# Reading a nanobody interface, substitution by substitution

The target is a bacterial protein of the pyridoxamine 5'-phosphate oxidase family, and the binder is a nanobody.

Target sequence: MLPKKFLDWAYHKRARLVCRQVEGEQMHPREIFLGFTTHTPVVITYGSAGINGSVKGIGFLPKKKYIQDVLEIYMEHIRTSDEPRYADRGLKILYEQMWSDEALERIDFSILGTLELAKAHTWTNIHENQRVCLLFYEPPSISFEVRCIAEIHSDDIYHKFLNAQHDMFHHPNQNVWENRPAYIFRIKQIYDNSASRDGFGTPIFP

Starting nanobody: QVQLVESGGGLVQPGRSLRLSCAASGYIDSNYRMAWYRQAPGKQRELVASIFSSGTTYYADSVKGRFTISRDNGKNTVYLQMNSLKPEDTAVYYCNVGSDEYWGQGTQVTVSS

Here is the predicted structure of the unmutated complex.
């Protein structure tokens, strides 16, 4: 089980933001920008491409026993991409499946996932070195260092799920999914690097 | 501790095949990827092929279509089938598991007429 301190920020805070968006609440631009920090860490890798940092959209995934069911719901939405309010309908589905109170039991908190859209330095390094650091930062003082083992996935349920989730808000294009492999980051260690009394590099996980 | 033992290297004529094997002792994390690297004299070590536990593979451009990496997760063993060997494939081949911490001793492959 991940530490409460990290989950309160990375999951529960983001869940509340998604809820406010689904309800149509007007949000101050500052709140919108700070909300992105919970899922846009720097992905730090090392290999023949050198020490590399790349910002990626990182999110939680369902547990293995739920992921196929959630994927089918996402695919049904994608089939309606020509209908009005596609992005709004997609956000509501995302909230219900991943961020609602009932969704909490579906989440696999041992992993995070993203797509590789560029196949550049991060891609080169992960093929050589699975050790990855995800550095989360929310100004002015919150920071988490999440050390992971990365996996590359293609043509499997994790690959399909992450591509489907990516296409929930934009014009979907399944023809490009084979060119967007998935990373699964298995969480091994977390440090609270926040500039606060209980932070400054304190190990909080395991 | 993990120990990696390579086997299957040797001297062969161009166009022939070799199969490399690497067995890991003490390996318990099935999530670690397995890989083969090679190093020719005076050159930097380069990634030849890798395979993740998911089955996802990668090949260097110089070996695509000729080499095949595979793994037996139950035996903690990775293989490299090397077909249509060229003199340029001459190198010491190293097995690697997980991050950059676990390396075998290497096995020499020499392709010469």
């Amino acid at each position: 089980m991940l530490p409460k301190k990290f989950l309160d920020w990375a999951y529960h805070k983001r869940a509340r933001l998604v809820c406010r968006q689904v309800e149509g609440e007007q949000m101050h631009p500052r709140e919108i920008f700070l909300g992105f920090t919970t899922h846009t860490p720097v992905v730090i890798t090392y290999g023949s491409a050198g020490i590399n940092g790349s910002v990626k959209g990182i999110g939680f995934l369902p547990k293995k026993k739920y992921i196929q069911d959630v994927l089918e719901i996402y695919m049904e939405h994608i089939r309606t991409s020509d209908e009005p309010r596609y992005a709004d309908r997609g956000l509501k589905i995302l909230y219900e499946q991943m961020w609602s109170d009932e969704a909490l039991e579906r989440i696999d908190f041992s992993i995070l996932g993203t797509l590789e859209l560029a196949k550049a330095h991060t891609w080169t390094n992960i093929h050589e070195n699975q050790r990855v650091c995800l550095l989360f930062y929310e100004p002015p003082s919150i920071s988490f260092e999440v050390r992971c083992i990365a996996e590359i996935h293609s043509d499997d349920i994790y690959h399909k799920f992450l591509n489907a989730q990516h296409d929930m808000f934009h014009h979907p294009n399944q023809n490009v999914w084979e060119n967007r492999p998935a990373y699964i980051f298995r969480i091994k260690q977390i440090y609270d690097n926040s500039a606060s009394r209980d932070g400054f590099g304190t190990p909080i996980f395991p | 501790q993990v120990q990696l033992v390579e086997s299957g290297g040797g001297l062969v004529q161009p166009g022939r095949s070799l199969r490399l094997s690497c067995a890991a002792s003490g390996y318990i994390d099935s999530n670690y990827r397995m890989a083969w690297y090679r190093q020719a004299p005076g050159k930097q070590r380069e990634l030849v092929a890798s395979i993740f536990s998911s089955g996802t593979t990668y090949y260097a451009d110089s070996v695509k279509g000729r080499f095949t990496i595979s793994r037996d997760n139950g035996k903690n063993t990775v293989y490299l089938q090397m077909n249509s060997l060229k003199p340029e494939d001459t190198a010491v081949y190293y097995c690697n598991v997980g991050s950059d911490e676990y390396w075998g001793q290497g096995t020499q492959v020499t392709v010469s007429s």

Numbering runs sequentially along each chain, not by an antibody scheme. Residues numbered 123 or higher belong to the target, and all others mentioned belong to the binder. Every structure, and every gain or loss in binding, is computed rather than measured.

The site spans helical residues W123, H127 and E128, loop residues N129 and Q130, and strands carrying R131, I149 to H153, R186 and K188. Initially, the binder's CDR1 reaches Q130, I149, R186 and K188. CDR2 lies against H127 and E151 to H153, while D100 and E101 of CDR3 form salt bridges with R131.

## Design 1: S54L + T56G + S99N

Problem: Predict the consequence of S54L + T56G + S99N for target engagement.

Solution: Probably stronger engagement. In CDR2, S54 and T56 originally hydrogen-bond to the backbone of target I152. The pose now shifts: L54 packs against E151, both L54 and S53 make backbone hydrogen bonds to it, and G56 only grazes the target. In CDR3, N99 packs against N129 and hydrogen-bonds to the Q130 backbone, where serine made little contact. Y58 also reaches W123.

These gains apparently outweigh the loss of the D29 salt bridge to K188 and of hydrogen bonds from N31 and R33. No single substitution can claim the credit. All three carry forward in the incumbent, the best design so far.

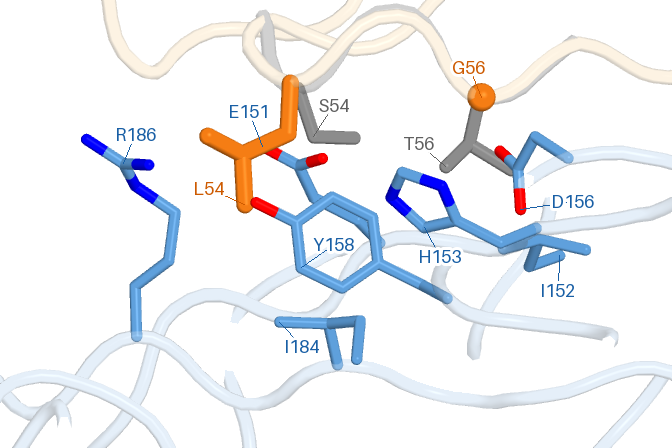
S54L + T56G near target E151, I152 and H153, with the old binder laid onto the new pose, old side chains gray, new ones orange and target residues blue. In every panel, a dashed line is a polar contact in that particular model; the text counts only contacts that most of the models share.

## Design 2: L54Y + G56M + Y58L

Problem: With L54Y + G56M + Y58L, how would the binder fare against the incumbent?

Solution: Likely far worse, and no reliable pose emerges. Two CDR2 positions grow beside the target's E151 strand, while position 58 loses the ring that rests on W123 and H127. Crowding and lost packing are both plausible, but cannot be separated here.

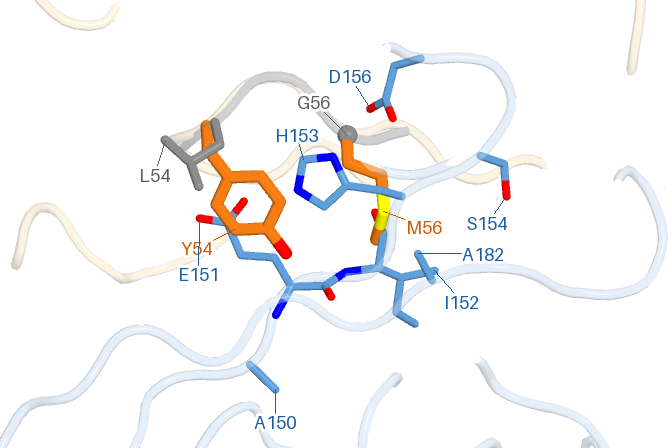
L54Y + G56M laid onto the incumbent's pose, near target E151, H153 and D156.

## Design 3: N31V + F52W + N99L

Problem: What is the net effect of N31V + F52W + N99L on binding?

Solution: A large predicted loss, with no dependable placement. Valine and leucine side chains cannot replace the hydrogen bonds from N31 to target R186 and from N99 to the Q130 backbone. Tryptophan may also be too large where F52 meets Q130, E151 and I152. Any of these could be responsible.

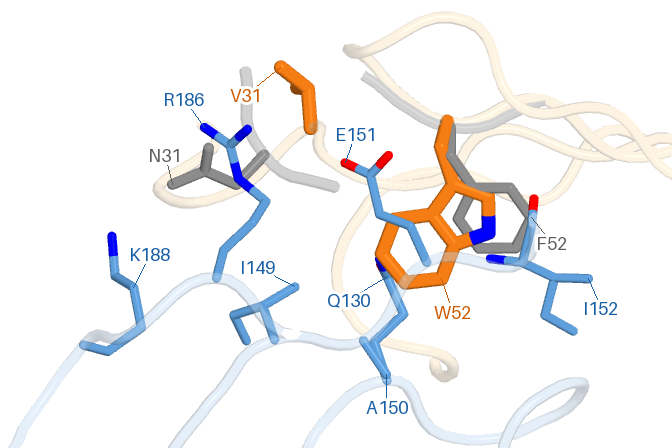
F52W + N31V laid onto the incumbent's pose, near target Q130, I152 and R186.

## Design 4: F52Y

Problem: Is F52Y likely to make the binder stickier?

Solution: No, likely unchanged. Either ring at this CDR2 position packs against target Q130, E151 and I152, and the added hydroxyl finds no evident partner. The incumbent keeps F52.

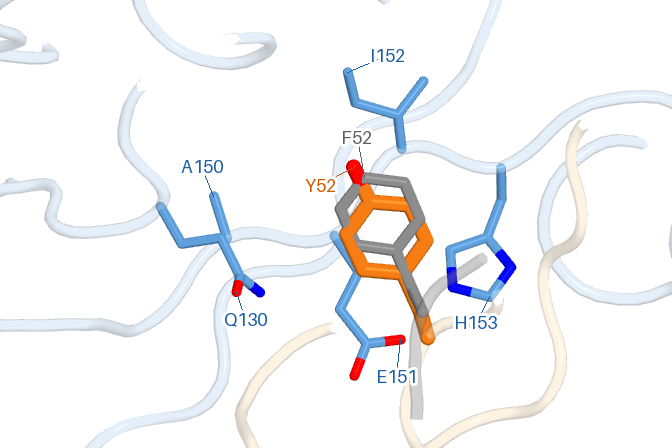
F52Y beside target Q130, E151 and I152.

## Design 5: L54V

Problem: If L54V were made, would binding suffer?

Solution: Yes, it is predicted to suffer badly, leaving the pose uncertain. L54 supplies both packing and a backbone hydrogen bond to target E151. Valine is also hydrophobic, but it is shorter and branches next to the backbone, so it may lack the reach or strain the loop.

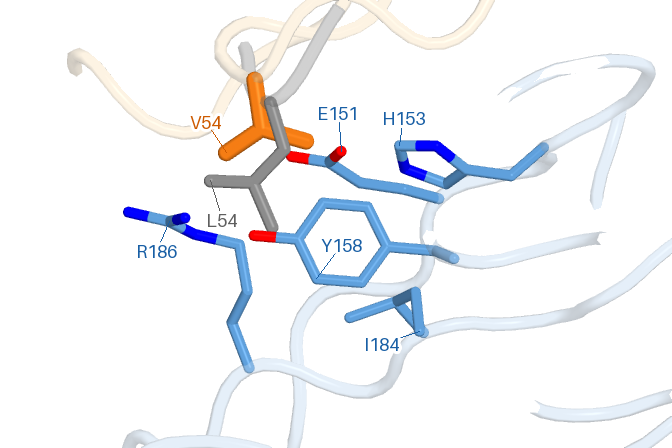
L54V laid onto the incumbent's pose, near target E151, I184 and R186.

## Design 6: S53N + L54I + Y58F

Problem: Predict how S53N + L54I + Y58F affects engagement.

Solution: Probably much weaker engagement, without a trustworthy pose. These conservative-looking CDR2 substitutions alter both residues that hydrogen-bond to target E151 and remove the hydroxyl from the ring on W123 and H127. Isoleucine shares valine's early branch, which makes it a suspect, though it is not tested alone.

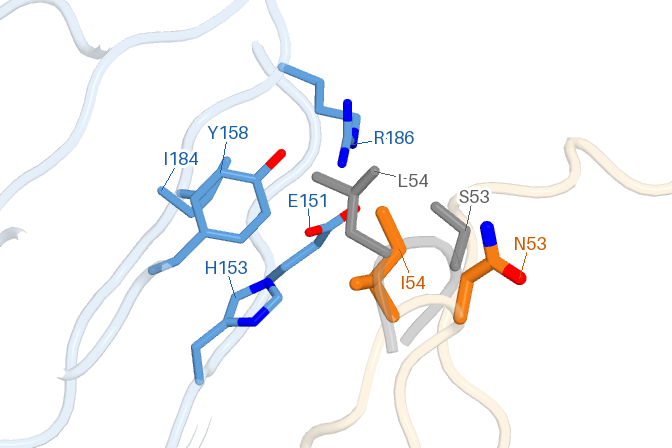
L54I + S53N near target E151, H153 and R186.

## Design 7: Y32N

Problem: Were the binder to carry Y32N, how would it compare with the incumbent?

Solution: Likely on par. In this pose, CDR1 position 32 only brushes target Q130 with either side chain, so the ring apparently contributes little. Neighboring N31 gains a backbone hydrogen bond to R186 without a clear benefit. Y32 stays.

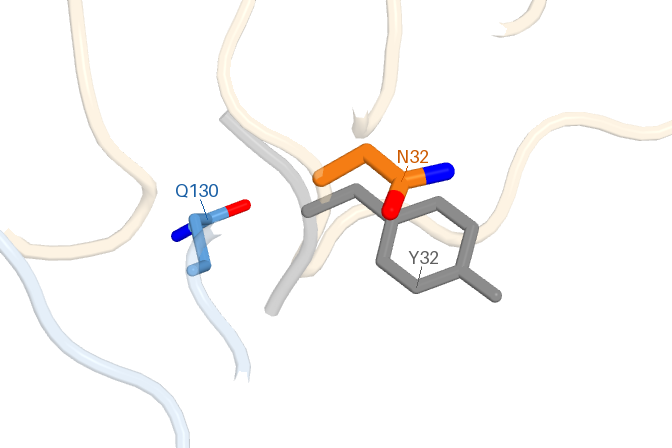
Y32N beside target Q130.

## Design 8: D100N

Problem: What does D100N do to binding overall?

Solution: A net gain is predicted. D100 pairs with target R131 in the starting pose, but in the incumbent it sits near E128, negative charge beside negative charge. Asparagine keeps roughly the same shape without the charge and touches E128 only lightly. Relief of repulsion is the likely explanation. D100N joins the incumbent.

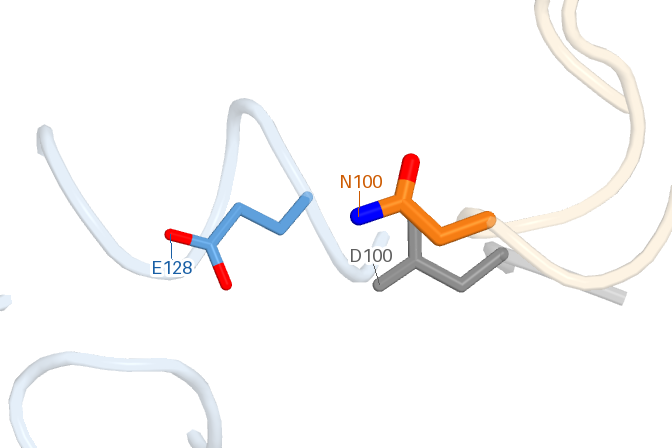
D100N beside target E128.

## Design 9: G56D

Problem: Should G56D make the binder stickier?

Solution: No, likely far less sticky, and no convincing pose is found. G56 of CDR2 skims target I152, H153 and D156. Aspartate adds bulk there and could be repelled by D156. The loop may also need glycine's backbone freedom in this pose.

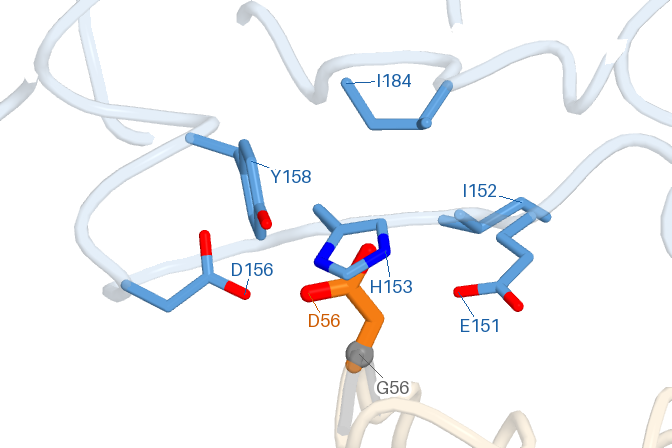
G56D laid onto the incumbent's pose, near target I152, H153 and D156.

## Design 10: L54G

Problem: Would binding suffer under L54G?

Solution: Yes, a large loss is predicted. In the current incumbent, L54 packs against target E151 and R186. Glycine retains the backbone hydrogen bond to E151 but gives up that packing, and S53 loses its own backbone bond to E151. Leucine seems both to cover the surface and to steady its neighbor.

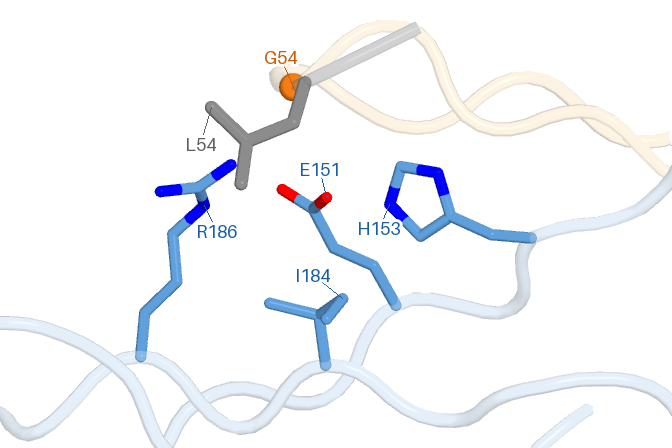
L54G beside target E151 and R186.

## Design 11: F52Y

Problem: Predict the consequence of F52Y for engagement, now with N100 present.

Solution: Probably stronger engagement. The ring still lies against target Q130, E151 and I152, while N31 gains packing against R186. A subtle adjustment of fit is possible, but the contacts do not really explain why the result differs from design 4. F52Y joins the incumbent.

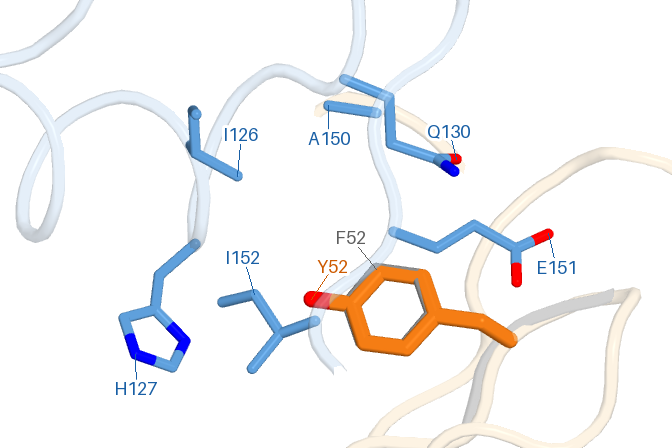
F52Y among target H127, Q130, E151 and I152.

## Design 12: N31D

Problem: How would a binder carrying N31D fare against the incumbent?

Solution: Likely about as well. N31 in CDR1 packs against target R186 and hydrogen-bonds to it through side chain and backbone. Aspartate keeps the packing and trades those bonds for salt bridges to R186 and K188. The exchange seems even, perhaps because charged groups must shed water to pair. N31 stays.

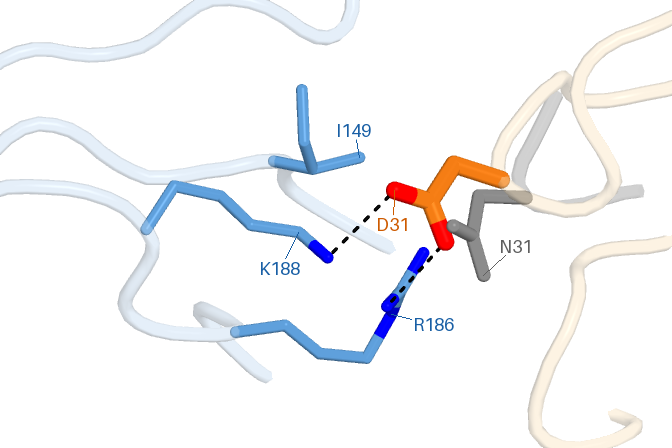
N31D near target I149, R186 and K188.

## Design 13: Y52I

Problem: What is the net effect of Y52I on binding?

Solution: A large predicted loss. The binder adopts a different pose, in which I52 has only glancing contact with target E128 and N129. Tyrosine's packing against Q130, E151 and I152 is gone, suggesting that a branched hydrophobic group cannot stand in for a flat ring.

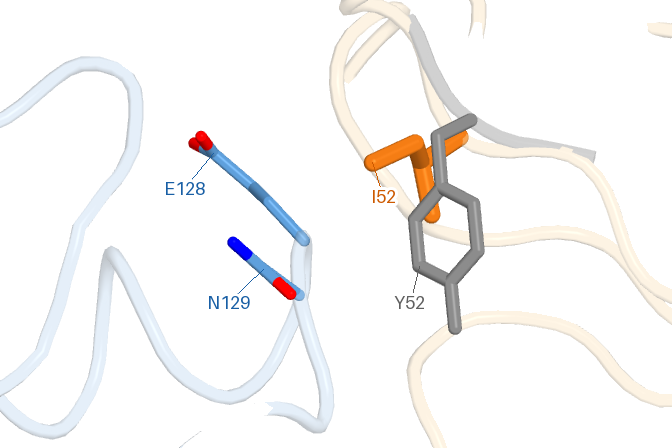
Y52I near target E128 and N129, with the old binder laid onto the new pose.

## Design 14: Y52G

Problem: Is the binder likely to be stickier with Y52G?

Solution: No, likely much less sticky, with no settled pose. Glycine removes the entire side chain that spans target Q130, E151 and I152. Together with Y52I, this suggests that the ring helps fix the binder's position.

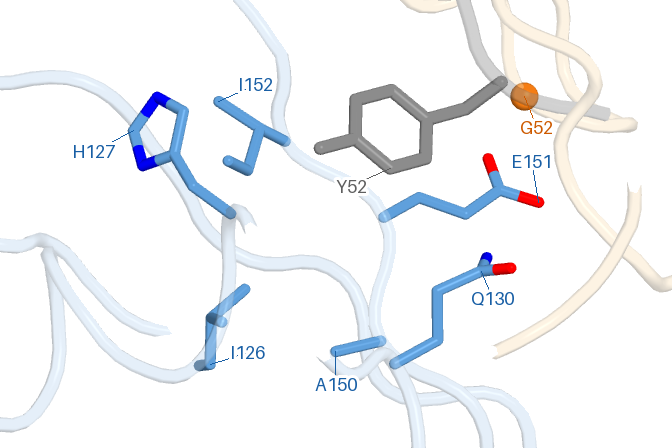
Y52G near target Q130, E151 and I152.

## Design 15: Y52E + G55A + N100H

Problem: If Y52E + G55A + N100H were made, would binding suffer?

Solution: Yes, severely by prediction, and the placement is unreliable. Glutamate replaces the ring with a negative charge near target E151. Alanine adds a methyl where G55 skirts E151, H153 and D156, and histidine enlarges N100, which now packs against E128. Ring loss could suffice, so the other two substitutions cannot be judged.

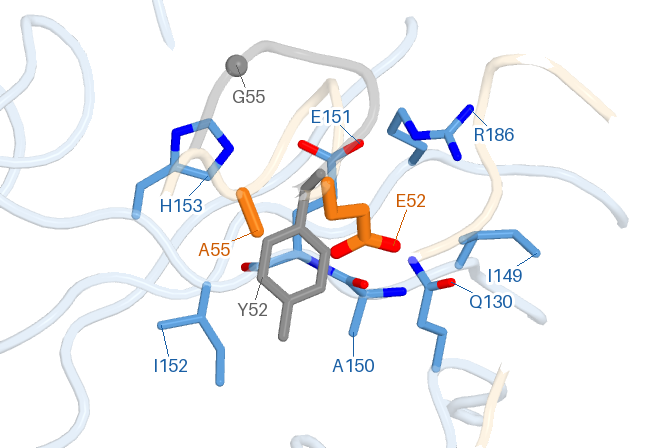
Y52E + G55A laid onto the incumbent's pose, near target Q130, E151 and H153.

## Design 16: S53K

Problem: Predict the effect of S53K on engagement.

Solution: Probably no change. The backbone hydrogen bond from this CDR2 position to target E151 survives. Lysine adds packing against R186, and N31 gains contact with I149, but lysine also brings positive charge near that arginine. The effects may cancel. S53 stays.

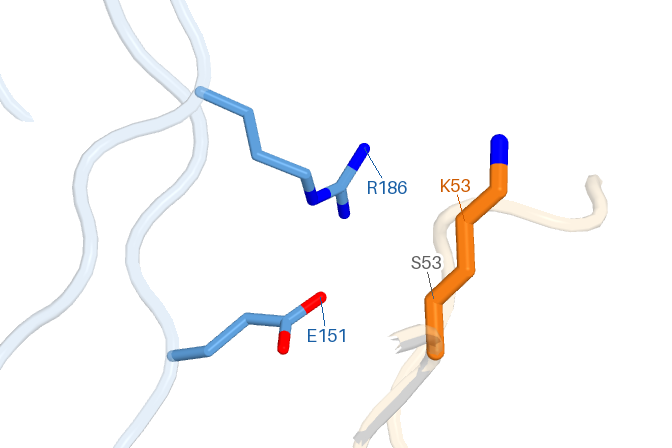
S53K beside target E151 and R186.

## Design 17: G56Y

Problem: Were the binder to carry G56Y, how would it fare against the incumbent?

Solution: Likely far worse, with no credible pose. Tyrosine puts a large ring where glycine just skims target E151, I152, H153 and D156. Since neutral tyrosine and charged aspartate both fare poorly, limited room or backbone geometry explains this position better than charge alone.

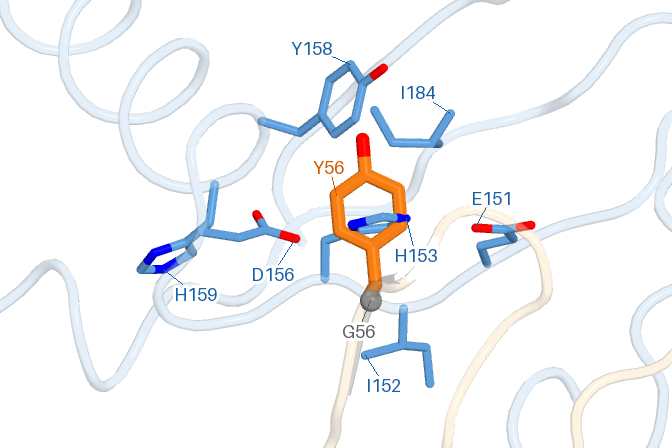
G56Y laid onto the incumbent's pose, near target I152, H153 and D156.

## What this target asks of a binder

The best design overall is design 11, carrying F52Y + S54L + T56G + S99N + D100N. It is predicted to bind far better than the starting nanobody, and its interface is modelled with confidence.

Final sequence: QVQLVESGGGLVQPGRSLRLSCAASGYIDSNYRMAWYRQAPGKQRELVASIYSLGGTYYADSVKGRFTISRDNGKNTVYLQMNSLKPEDTAVYYCNVGNNEYWGQGTQVTVSS

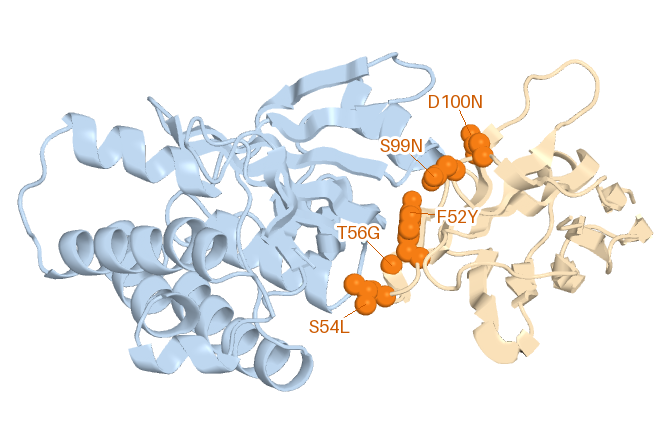
The final complex, with the target pale blue, the binder pale orange and side chains that differ from the start as orange spheres.

The predictions favor an interface centered on CDR2. Position 52 wants tyrosine or phenylalanine against target Q130, E151 and I152. Position 54 does best with leucine against E151 and R186, and the backbones of 53 and 54 hydrogen-bond to E151. In this pose, glycine is favored at 56.

Around that core, N31 hydrogen-bonds to target R186, with aspartate serving about equally. R33 and N99 hydrogen-bond to Q130, L47 and Y58 rest on H127, and Y58 also covers W123. The individual contributions of these last four binder residues remain untested. At position 100, neutral asparagine suits the acidic E128.

Positions 32 and 53 each tolerate the one substitution tried alone. The predictions argue against losing the ring at 52, shortening L54, adding bulk at 56, or placing a negative charge beside target E128.